# Designing a nanobody against FliW

The target is flagellar assembly factor FliW from Ammoniphilus: MIIITPMFGQVEVEESRVISFPNGVPGFPDSKTFVFMDLPDTSFQIMQSTEDELYFFVINPFEFFKKYEIVIPDAVIESLKIQKEEDVAIYNIVTIKDDLSQSTANMQAPIIINARSCQGKQHVLSDSKYSIRQPLFTPIAAQAVSE

The starting nanobody, numbered sequentially along its chain: QVQLQESGGGLVQAGGSLRLSCAASGNISSLLLMGWYRQAPGKERELVASILLERFTNYADSVKGRFTISRDNAKNTVYLQMNSLKPEDTAVYYCAADDLLRRPLGGQGLTGMDYWGQGTQVTVSS

The predicted pose of the binder on its target:
């Protein structure tokens, strides 16, 4: 299929790569199909709607935060048809700032994907210890520079 | 409101060069992705080049190696350097920008280019 993306223009994608979000994502309940594309030479990916120009920057949270843990409720496991842990992919939405070092991730609401069923959901964790605006980068300047 | 104003278009011979400029004004501190699009008569508008912040660039295959996008945040201006121009590059060129502050959920989702310039004509003669 051919999709129009703000970042890459017109892109041909295989339908087998499309991930279904039956309930959409929060704030965008009518956007129900997405593909994930690499942003070259970065740790970011683009979560691109196949239905319009909507997109999100996302990260693999385990590459940034080794202690990140989530408990997936049984209801989510069942709705996504998760059978094996190895079939699960996790992404977190990023807010990119004009100063890239100030960018943050929503660690309270991971995107949970069953790569086998090609189904996904953004799930809000019940554990309040995670931030919706978690800094992604250890600022080198934060050690040496006052506010 | 953000306003985008293109300049630098014109008539040039094949093999020549032009530099397009797009000056942004208004509340511009949240412009994340900026780009150049073009539309030839009877064709759909296509992305020519995009730049995320000042760093991450993307180009249409038809212009890769010939065109260079750059951004000067101090002047709030994005540029398109067009070298080795061909007659098929003839089009109206539009500057576009995506405004993070206009997102419904506080900037988590990006909905494509929010602002568009009026366009500038580039004509490449054989």
């Amino acid at each position: 299929m051919i999709i129009i993306t703000p970042m890459f223009g017109q892109v041909e994608v295989e339908e087998s790569r499309v991930i279904s979000f039956p309930n959409g994502v929060p704030g965008f309940p009518d956007s129900k199909t997405f593909v994930f594309m690499d942003l070259p030479d970065t740790s970011f990916q683009i979560m691109q709607s196949t239905e319009d120009e909507l997109y999100f920057f996302v990260i693999n949270p385990f590459e940034f935060f080794k202690k990140y843990e989530i408990v997936i409720p049984d209801a989510v496991i069942e709705s996504l048809k998760i059978q094996k842990e190895e079939d699960v992919a996790i992404y977190n939405i990023v807010t990119i700032k004009d100063d890239l070092s100030q960018s943050t991730a929503n660690m309270q609401a991971p995107i949970i994907i069953n790569a086998r069923s090609c189904q996904g959901k953004q799930h809000v964790l019940s554990d309040s210890k995670y931030s919706i605006r978690q800094p992604l980068f250890t600022p080198i300047a934060a050690q040496a520079v006052s506010e | 409101q953000v306003q985008l104003q293109e300049s630098g278009g014109g008539l040039v011979q094949a093999g020549g060069s032009l530099r397009l400029s797009c000056a942004a004004s208004g509340n511009i501190s949240s412009l994340l992705l900026m780009g150049w699009y073009r539309q030839a008569p009877g064709k759909e508008r296509e992305l020519v080049a995009s730049i995320l912040l000042e760093r991450f660039t993307n180009y249409a295959d038809s212009v890769k190696g010939r065109f260079t996008i750059s951004r000067d945040n101090a002047k709030n201006t994005v540029y398109l350097q067009m070298n080795s121009l061909k007659p098929e590059d003839t089009a109206v060129y539009y500057c576009a920008a995506d405004d993070l502050l206009r997102r419904p959920l506080g900037g988590q989702g990006l909905t494509g280019m929010d602002y568009w310039g009026q366009g500038t004509q580039v004509t490449v003669s054989s």

Nothing here has been tested in the laboratory; the structures and all effects on binding are a model's predictions.

## Around the target's Tyr55 and Pro6

What does Leu110→Lys in the nanobody's CDR3 do to the starting design, our first template?

Prediction: Computed binding goes down sharply. Leu110 rests against the target's Tyr55 and Phe57, and its backbone hydrogen-bonds to that of Tyr55. With lysine, the model finds no reliable arrangement of the complex. A charged side chain may be too costly to bury beside these rings.

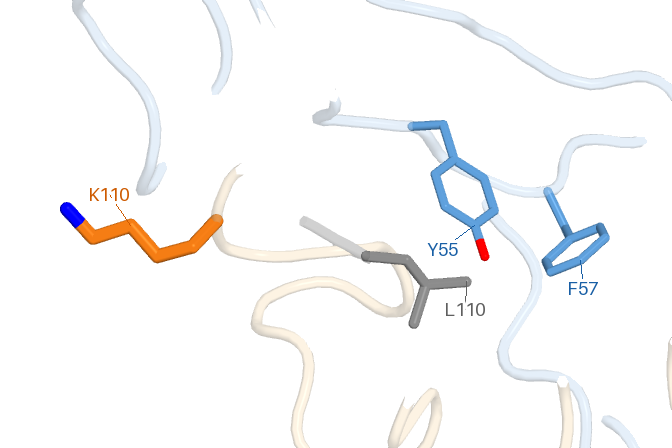
Leu110→Lys, laid onto the template's pose, with the old side chain in gray, the new one in orange and the target's Tyr55 and Phe57 in blue. In every panel, a dashed line is a polar contact in that particular model; some don't hold up in repeat predictions, and the text doesn't count them.

How does a variant with Leu33→Met in CDR1 fare?

Prediction: The change is predicted to be very damaging. Leu33 lies against the target's Pro6 and Met7, whereas the variant cannot be placed with confidence. Methionine is also hydrophobic, so leucine's compact, branched shape may be what suits this loop.

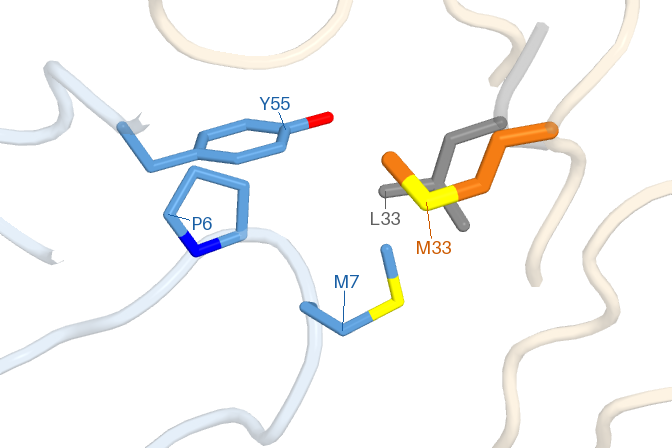
Leu33→Met beside the target's Pro6, Met7 and Tyr55.

What follows from Gly112→Asn in CDR3?

Prediction: It is expected to reduce affinity greatly. Gly112 only grazes the target's Pro6, Glu53 and Tyr55, yet asparagine leaves the binding geometry uncertain. Such faint contacts do not explain the loss. Perhaps CDR3 relies on glycine's small size or backbone freedom here.

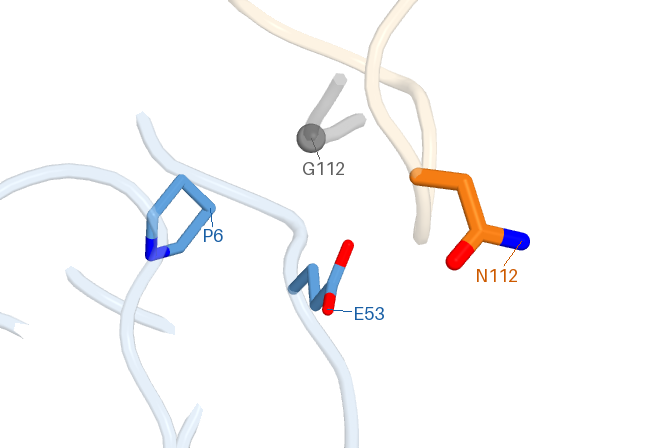
Gly112→Asn near the target's Pro6 and Glu53.

## The CDR2 face

What is the effect of Phe56→Ser in the nanobody?

Prediction: This variant is predicted to destabilize the complex severely. The template's ring leans on the target's Thr42 and Leu100, and no dependable complex emerges with serine. A short, polar side chain probably cannot cover that surface.

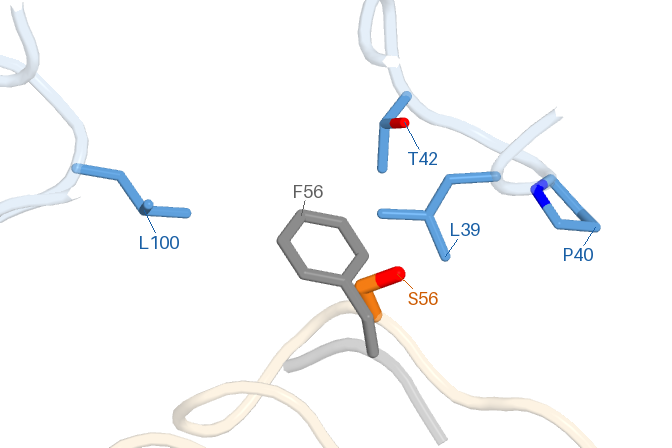
The nanobody's Phe56→Ser with the target's Leu39, Pro40, Thr42 and Leu100.

How does the complex respond to Ser50→Trp in CDR2?

Prediction: Computed binding goes far down. Ser50 hydrogen-bonds to the backbone of the target's Met7, while the variant has no well-defined position on FliW. Tryptophan removes the hydroxyl and likely crowds a spot where the chains come close.

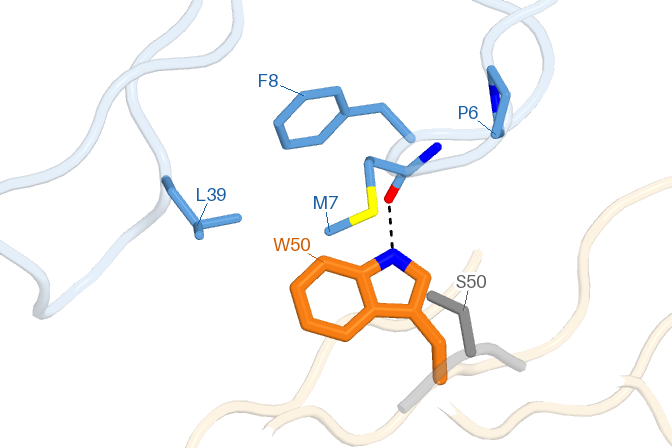
Ser50→Trp among the target's Pro6, Met7, Phe8 and Leu39.

## CDR3 and the target's aromatic patch

What happens with Gly109→Ala in CDR3?

Prediction: It is expected to enhance affinity greatly, and this variant becomes the template. Glycine merely brushes the target's Phe28, Leu54, Tyr55 and Phe56. Alanine sits against the target's Phe28 and Phe56, suggesting that its methyl group fills a small hydrophobic gap.

The nanobody's Arg103 also gains contact with the target's Phe56, plus hydrogen bonds to the target's Gln122 and Pro26 backbone. Being less flexible than glycine, alanine may help settle the wider loop.

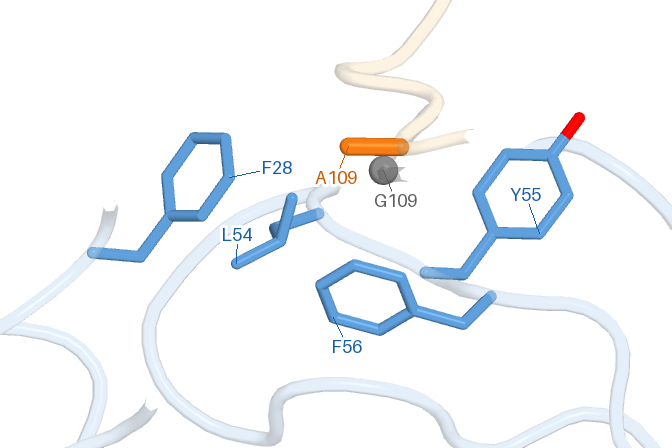
Gly109→Ala with the target's Phe28, Leu54, Tyr55 and Phe56.

What do Leu105→Ser and Gln108→Phe in CDR3 do together?

Prediction: The pair is predicted to destabilize the complex. Leu105 touches the target's Pro26 and hydrogen-bonds through its backbone to the target's Asn106; serine keeps no lasting contact. Gln108 lies along the target's Thr95 and Ile96, hydrogen-bonding to the Ile96 backbone. Phenylalanine gives up that bond and meets the target's Phe28, Phe56, Ile93 and Thr95.

Elsewhere, the nanobody picks up contacts with the target's Met7, Ile96 and Leu100 but loses one with Thr42. Its Asp98 and Arg103 also lose their hydrogen bonds to the target's Tyr55 and Pro26, respectively. Added hydrophobic contact seems not to repay the lost bonds, though neither change can be singled out.

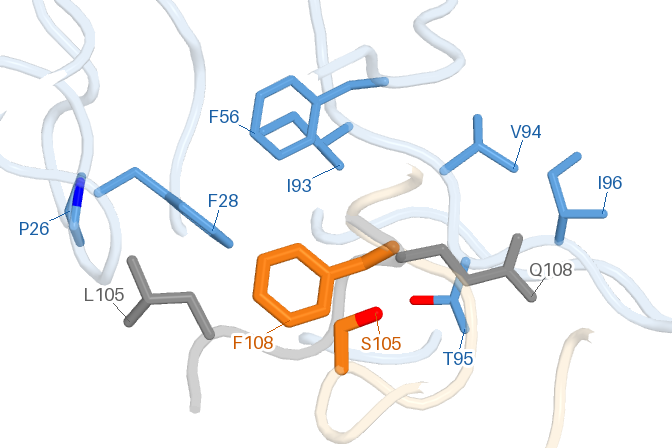
Gln108→Phe and Leu105→Ser with target residues including Pro26, Phe28, Phe56, Thr95 and Ile96.

What comes of reversing a CDR3 charge with Asp98→Lys?

Prediction: The reversal is predicted to be highly damaging. The aspartate nestles against the target's Tyr55 and hydrogen-bonds to it, but the variant yields no trustworthy structure of the complex. Lysine is longer and cannot accept a hydrogen bond from the tyrosine hydroxyl, which may account for this.

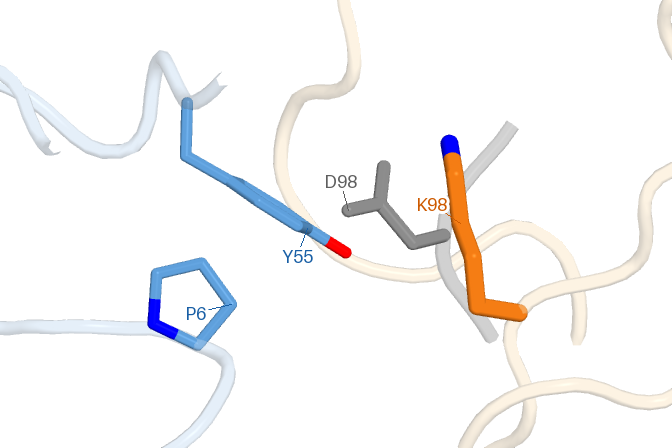
The nanobody's Asp98→Lys beside the target's Pro6 and Tyr55.

How does Leu33→Phe in CDR1 work out alongside Ala109→Met in CDR3?

Prediction: Computed binding goes down steeply. In the template, Leu33 meets the target's Pro6 and Met7, and Ala109 meets the target's Phe28 and Phe56. With both enlarged, the model cannot settle where the nanobody sits. Either change might overfill a snug site.

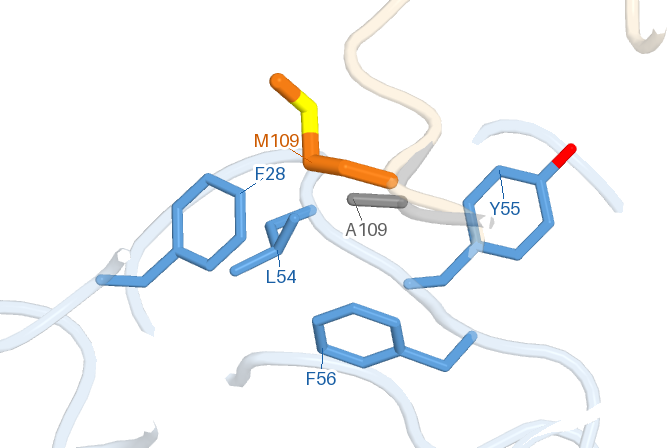
Ala109→Met with the target's Phe28, Leu54, Tyr55 and Phe56.

What if CDR3 takes both Leu105→Phe and Gly112→Phe?

Prediction: The combination is expected to reduce affinity by a wide margin. Leu105 contacts the target's Pro26 and Asn106, while Gly112 skims the target's Pro6, Glu53 and Tyr55. The variant's placement is too uncertain to read new contacts. The rings may disturb the shape of CDR3, but their effects cannot be separated here.

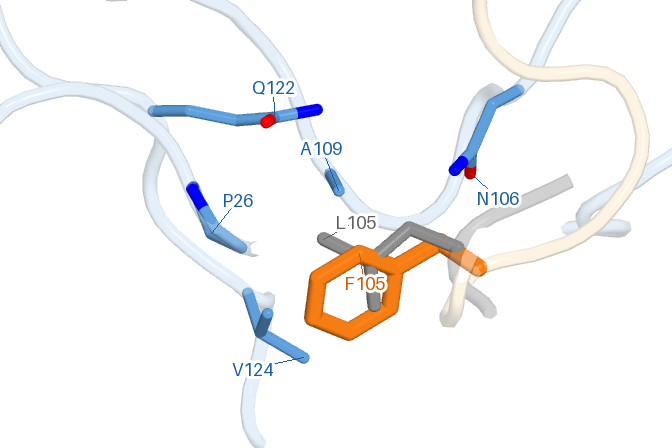
Leu105→Phe among the target's Pro26, Asn106, Ala109, Gln122 and Val124.

## Along the target's Pro6–Phe8 loop and Glu53

What results from Asn58→His in CDR2 with Thr111→Arg in CDR3?

Prediction: The pair is predicted to stabilize the complex, and both changes join Ala109 in the template. Asn58 touches the target's Phe8 and hydrogen-bonds to the backbone of its Met7. Histidine lies against both residues and bonds to the Phe8 backbone instead.

Thr111 hardly reaches the target's Glu53 and Leu54, and arginine makes only glancing contact with these and Phe28. Histidine's ring, able both to pack and to hydrogen-bond, offers the more visible explanation, but no variant isolates either change.

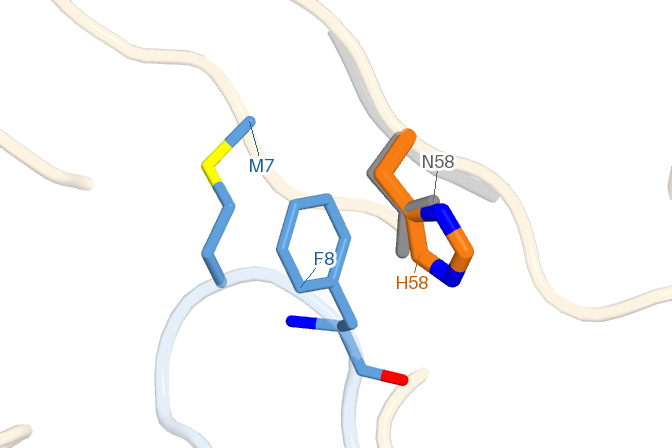
Asn58→His beside the target's Met7 and Phe8.

On this template, what does Gly112→Phe do by itself?

Prediction: Computed binding goes down. Unlike glycine, the ring presses against the target's Pro6 and Glu53, and the nanobody's Arg111 now meets Glu53 too. These added contacts do not explain the decline. As with asparagine, the cost may lie in losing a loop conformation that glycine allows.

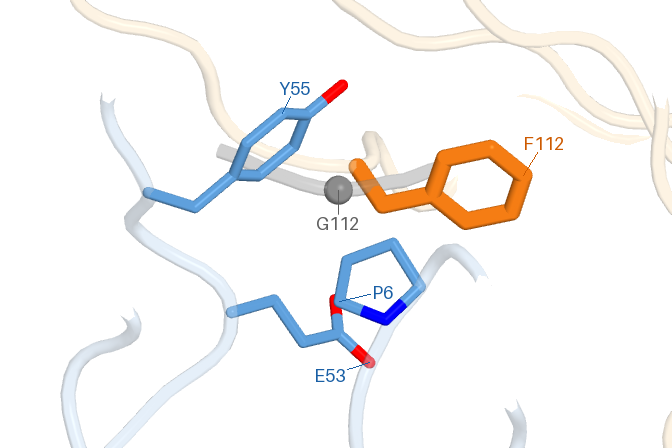
Gly112→Phe with the target's Pro6, Glu53 and Tyr55.

Where does Leu52→Trp in CDR2 lead?

Prediction: It is predicted to destabilize the complex strongly. Leucine touches the target's Met7 and Phe57; tryptophan keeps these and also reaches the target's Leu39, Phe44, Ile96 and Leu100. The nanobody's Leu32 gains contact with Ile96 as well.

However, the nanobody's Phe56, Arg103 and Leu105 lose their packing against the target's Leu100, Phe28 and Pro26, respectively. The bulky ring may shift the nanobody enough to loosen other parts of the interface.

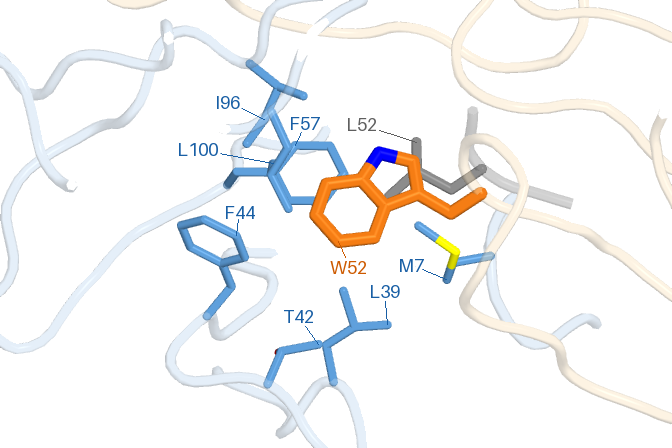
Leu52→Trp amid the target's Met7, Leu39, Thr42, Phe44, Phe57, Ile96 and Leu100.

## Near the target's Asn106, Leu100 and Phe57

How does the template take Leu105→Gly in CDR3?

Prediction: The change is predicted to be tolerated, with computed binding about level, and the template keeps leucine. Contacts with the target's Pro26 and Val124 disappear, but the backbone hydrogen bond to the target's Asn106 survives. That bond may matter more than the side chain, which fits its absence from the earlier serine-bearing variant.

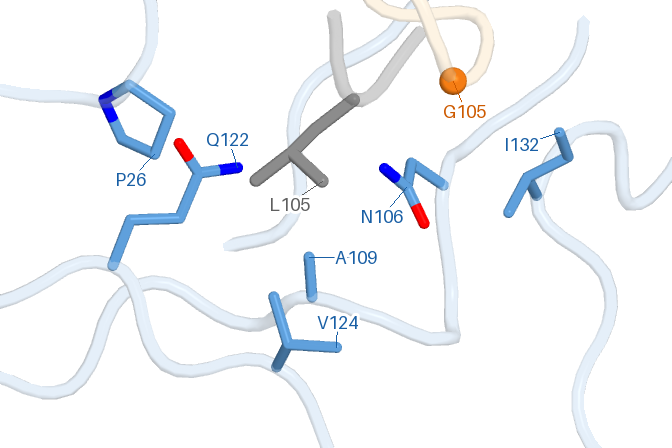
Leu105→Gly with target residues including Pro26, Asn106 and Val124.

What about Arg55→Thr in CDR2?

Prediction: Computed binding is essentially unchanged, and the change is not carried forward. Arginine has only marginal contact with the target's Leu100, and threonine has no persistent partner. The position appears to contribute little in this template.

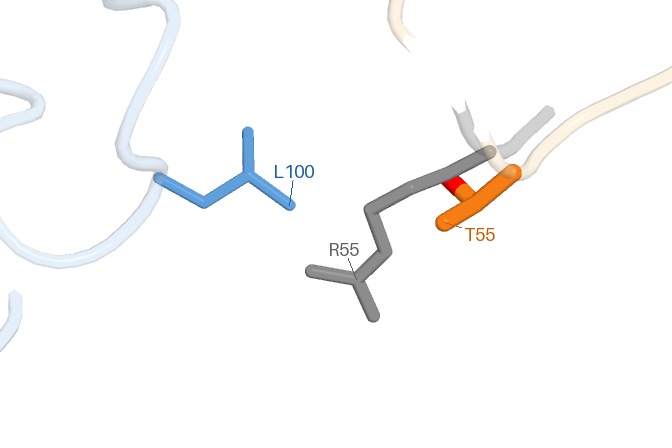
Arg55→Thr near the target's Leu100.

What does Leu110→Gly in CDR3 bring?

Prediction: It is predicted to be advantageous and enters the template. Glycine gives up leucine's packing against the target's Tyr55 and Phe57 but retains the backbone hydrogen bond with Tyr55. The nanobody's Leu100 now touches Phe57, and its Gly107 backbone hydrogen-bonds to the target's Thr95.

There are apparent costs. The nanobody's Leu101 and Arg103 lose contact with the target's Phe28, its Leu105 leaves the target's Val124, and its Arg102 approaches the target's like-charged Lys97. Glycine may let CDR3 rearrange into a better overall fit. This suggests that the earlier lysine variant suffers from what lysine adds, rather than from the loss of leucine.

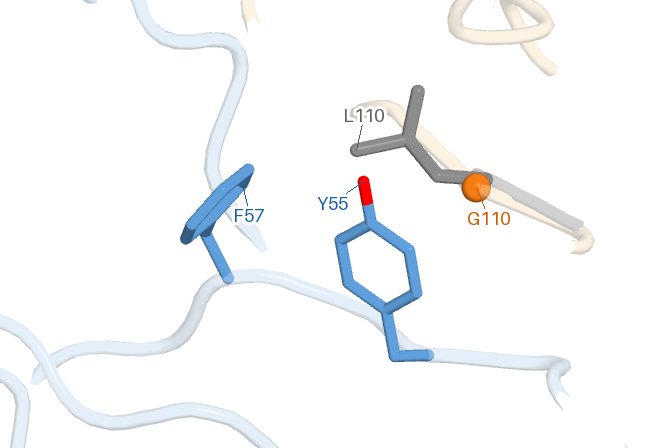
Leu110→Gly beside the target's Tyr55 and Phe57.

## The whole interface

The best design overall carries Asn58→His, Gly109→Ala, Leu110→Gly and Thr111→Arg. Its computed binding is far above that of the start, and its interface is modelled with confidence.

Its sequence is: QVQLQESGGGLVQAGGSLRLSCAASGNISSLLLMGWYRQAPGKERELVASILLERFTHYADSVKGRFTISRDNAKNTVYLQMNSLKPEDTAVYYCAADDLLRRPLGGQAGRGMDYWGQGTQVTVSS

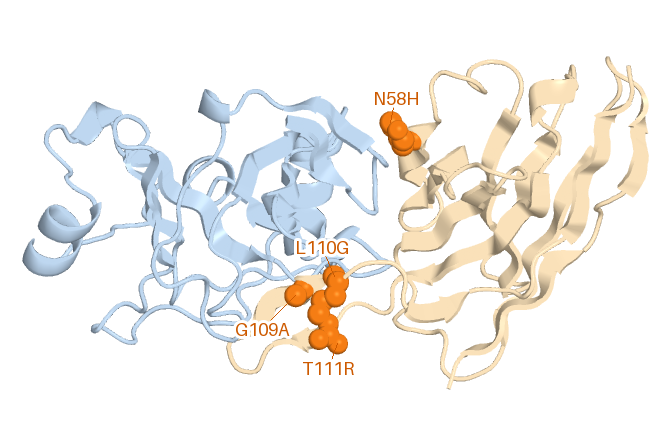
The whole final complex, with FliW pale blue, the nanobody pale orange and the side chains that differ from the start as orange spheres.

In CDR3, the predictions favor small residues near the target's Tyr55–Phe57 strand: alanine at 109, against the target's Phe28 and Phe56, and glycine at 110 and 112. Around these they favor polar side chains that form hydrogen bonds, with the nanobody's Asp98 reaching the target's Tyr55, its Arg103 the target's Pro26 and Gln122, and its Gln108 the target's Ile96. Backbone bonds from nanobody positions 105, 107, 108 and 110 complete the network.

Facing the target's Pro6–Gly9 loop, the predictions favor keeping leucine at 33 and 52 and a small hydrogen-bonding serine at 50, with histidine at 58, tested only together with Arg111. Framework Leu47 also touches this loop but is never varied. The nanobody's Leu53 and aromatic Phe56 give hydrophobic cover to the target's Leu100, while its side chains at 55 and 105 appear to matter less.

The predictions argue against lysine at nanobody positions 98 and 110, tryptophan at 50 and 52, methionine at 33, serine at 56 and replacing Gly112. Overall, they favor a close fit that preserves hydrogen bonds over larger side chains that simply touch more of FliW.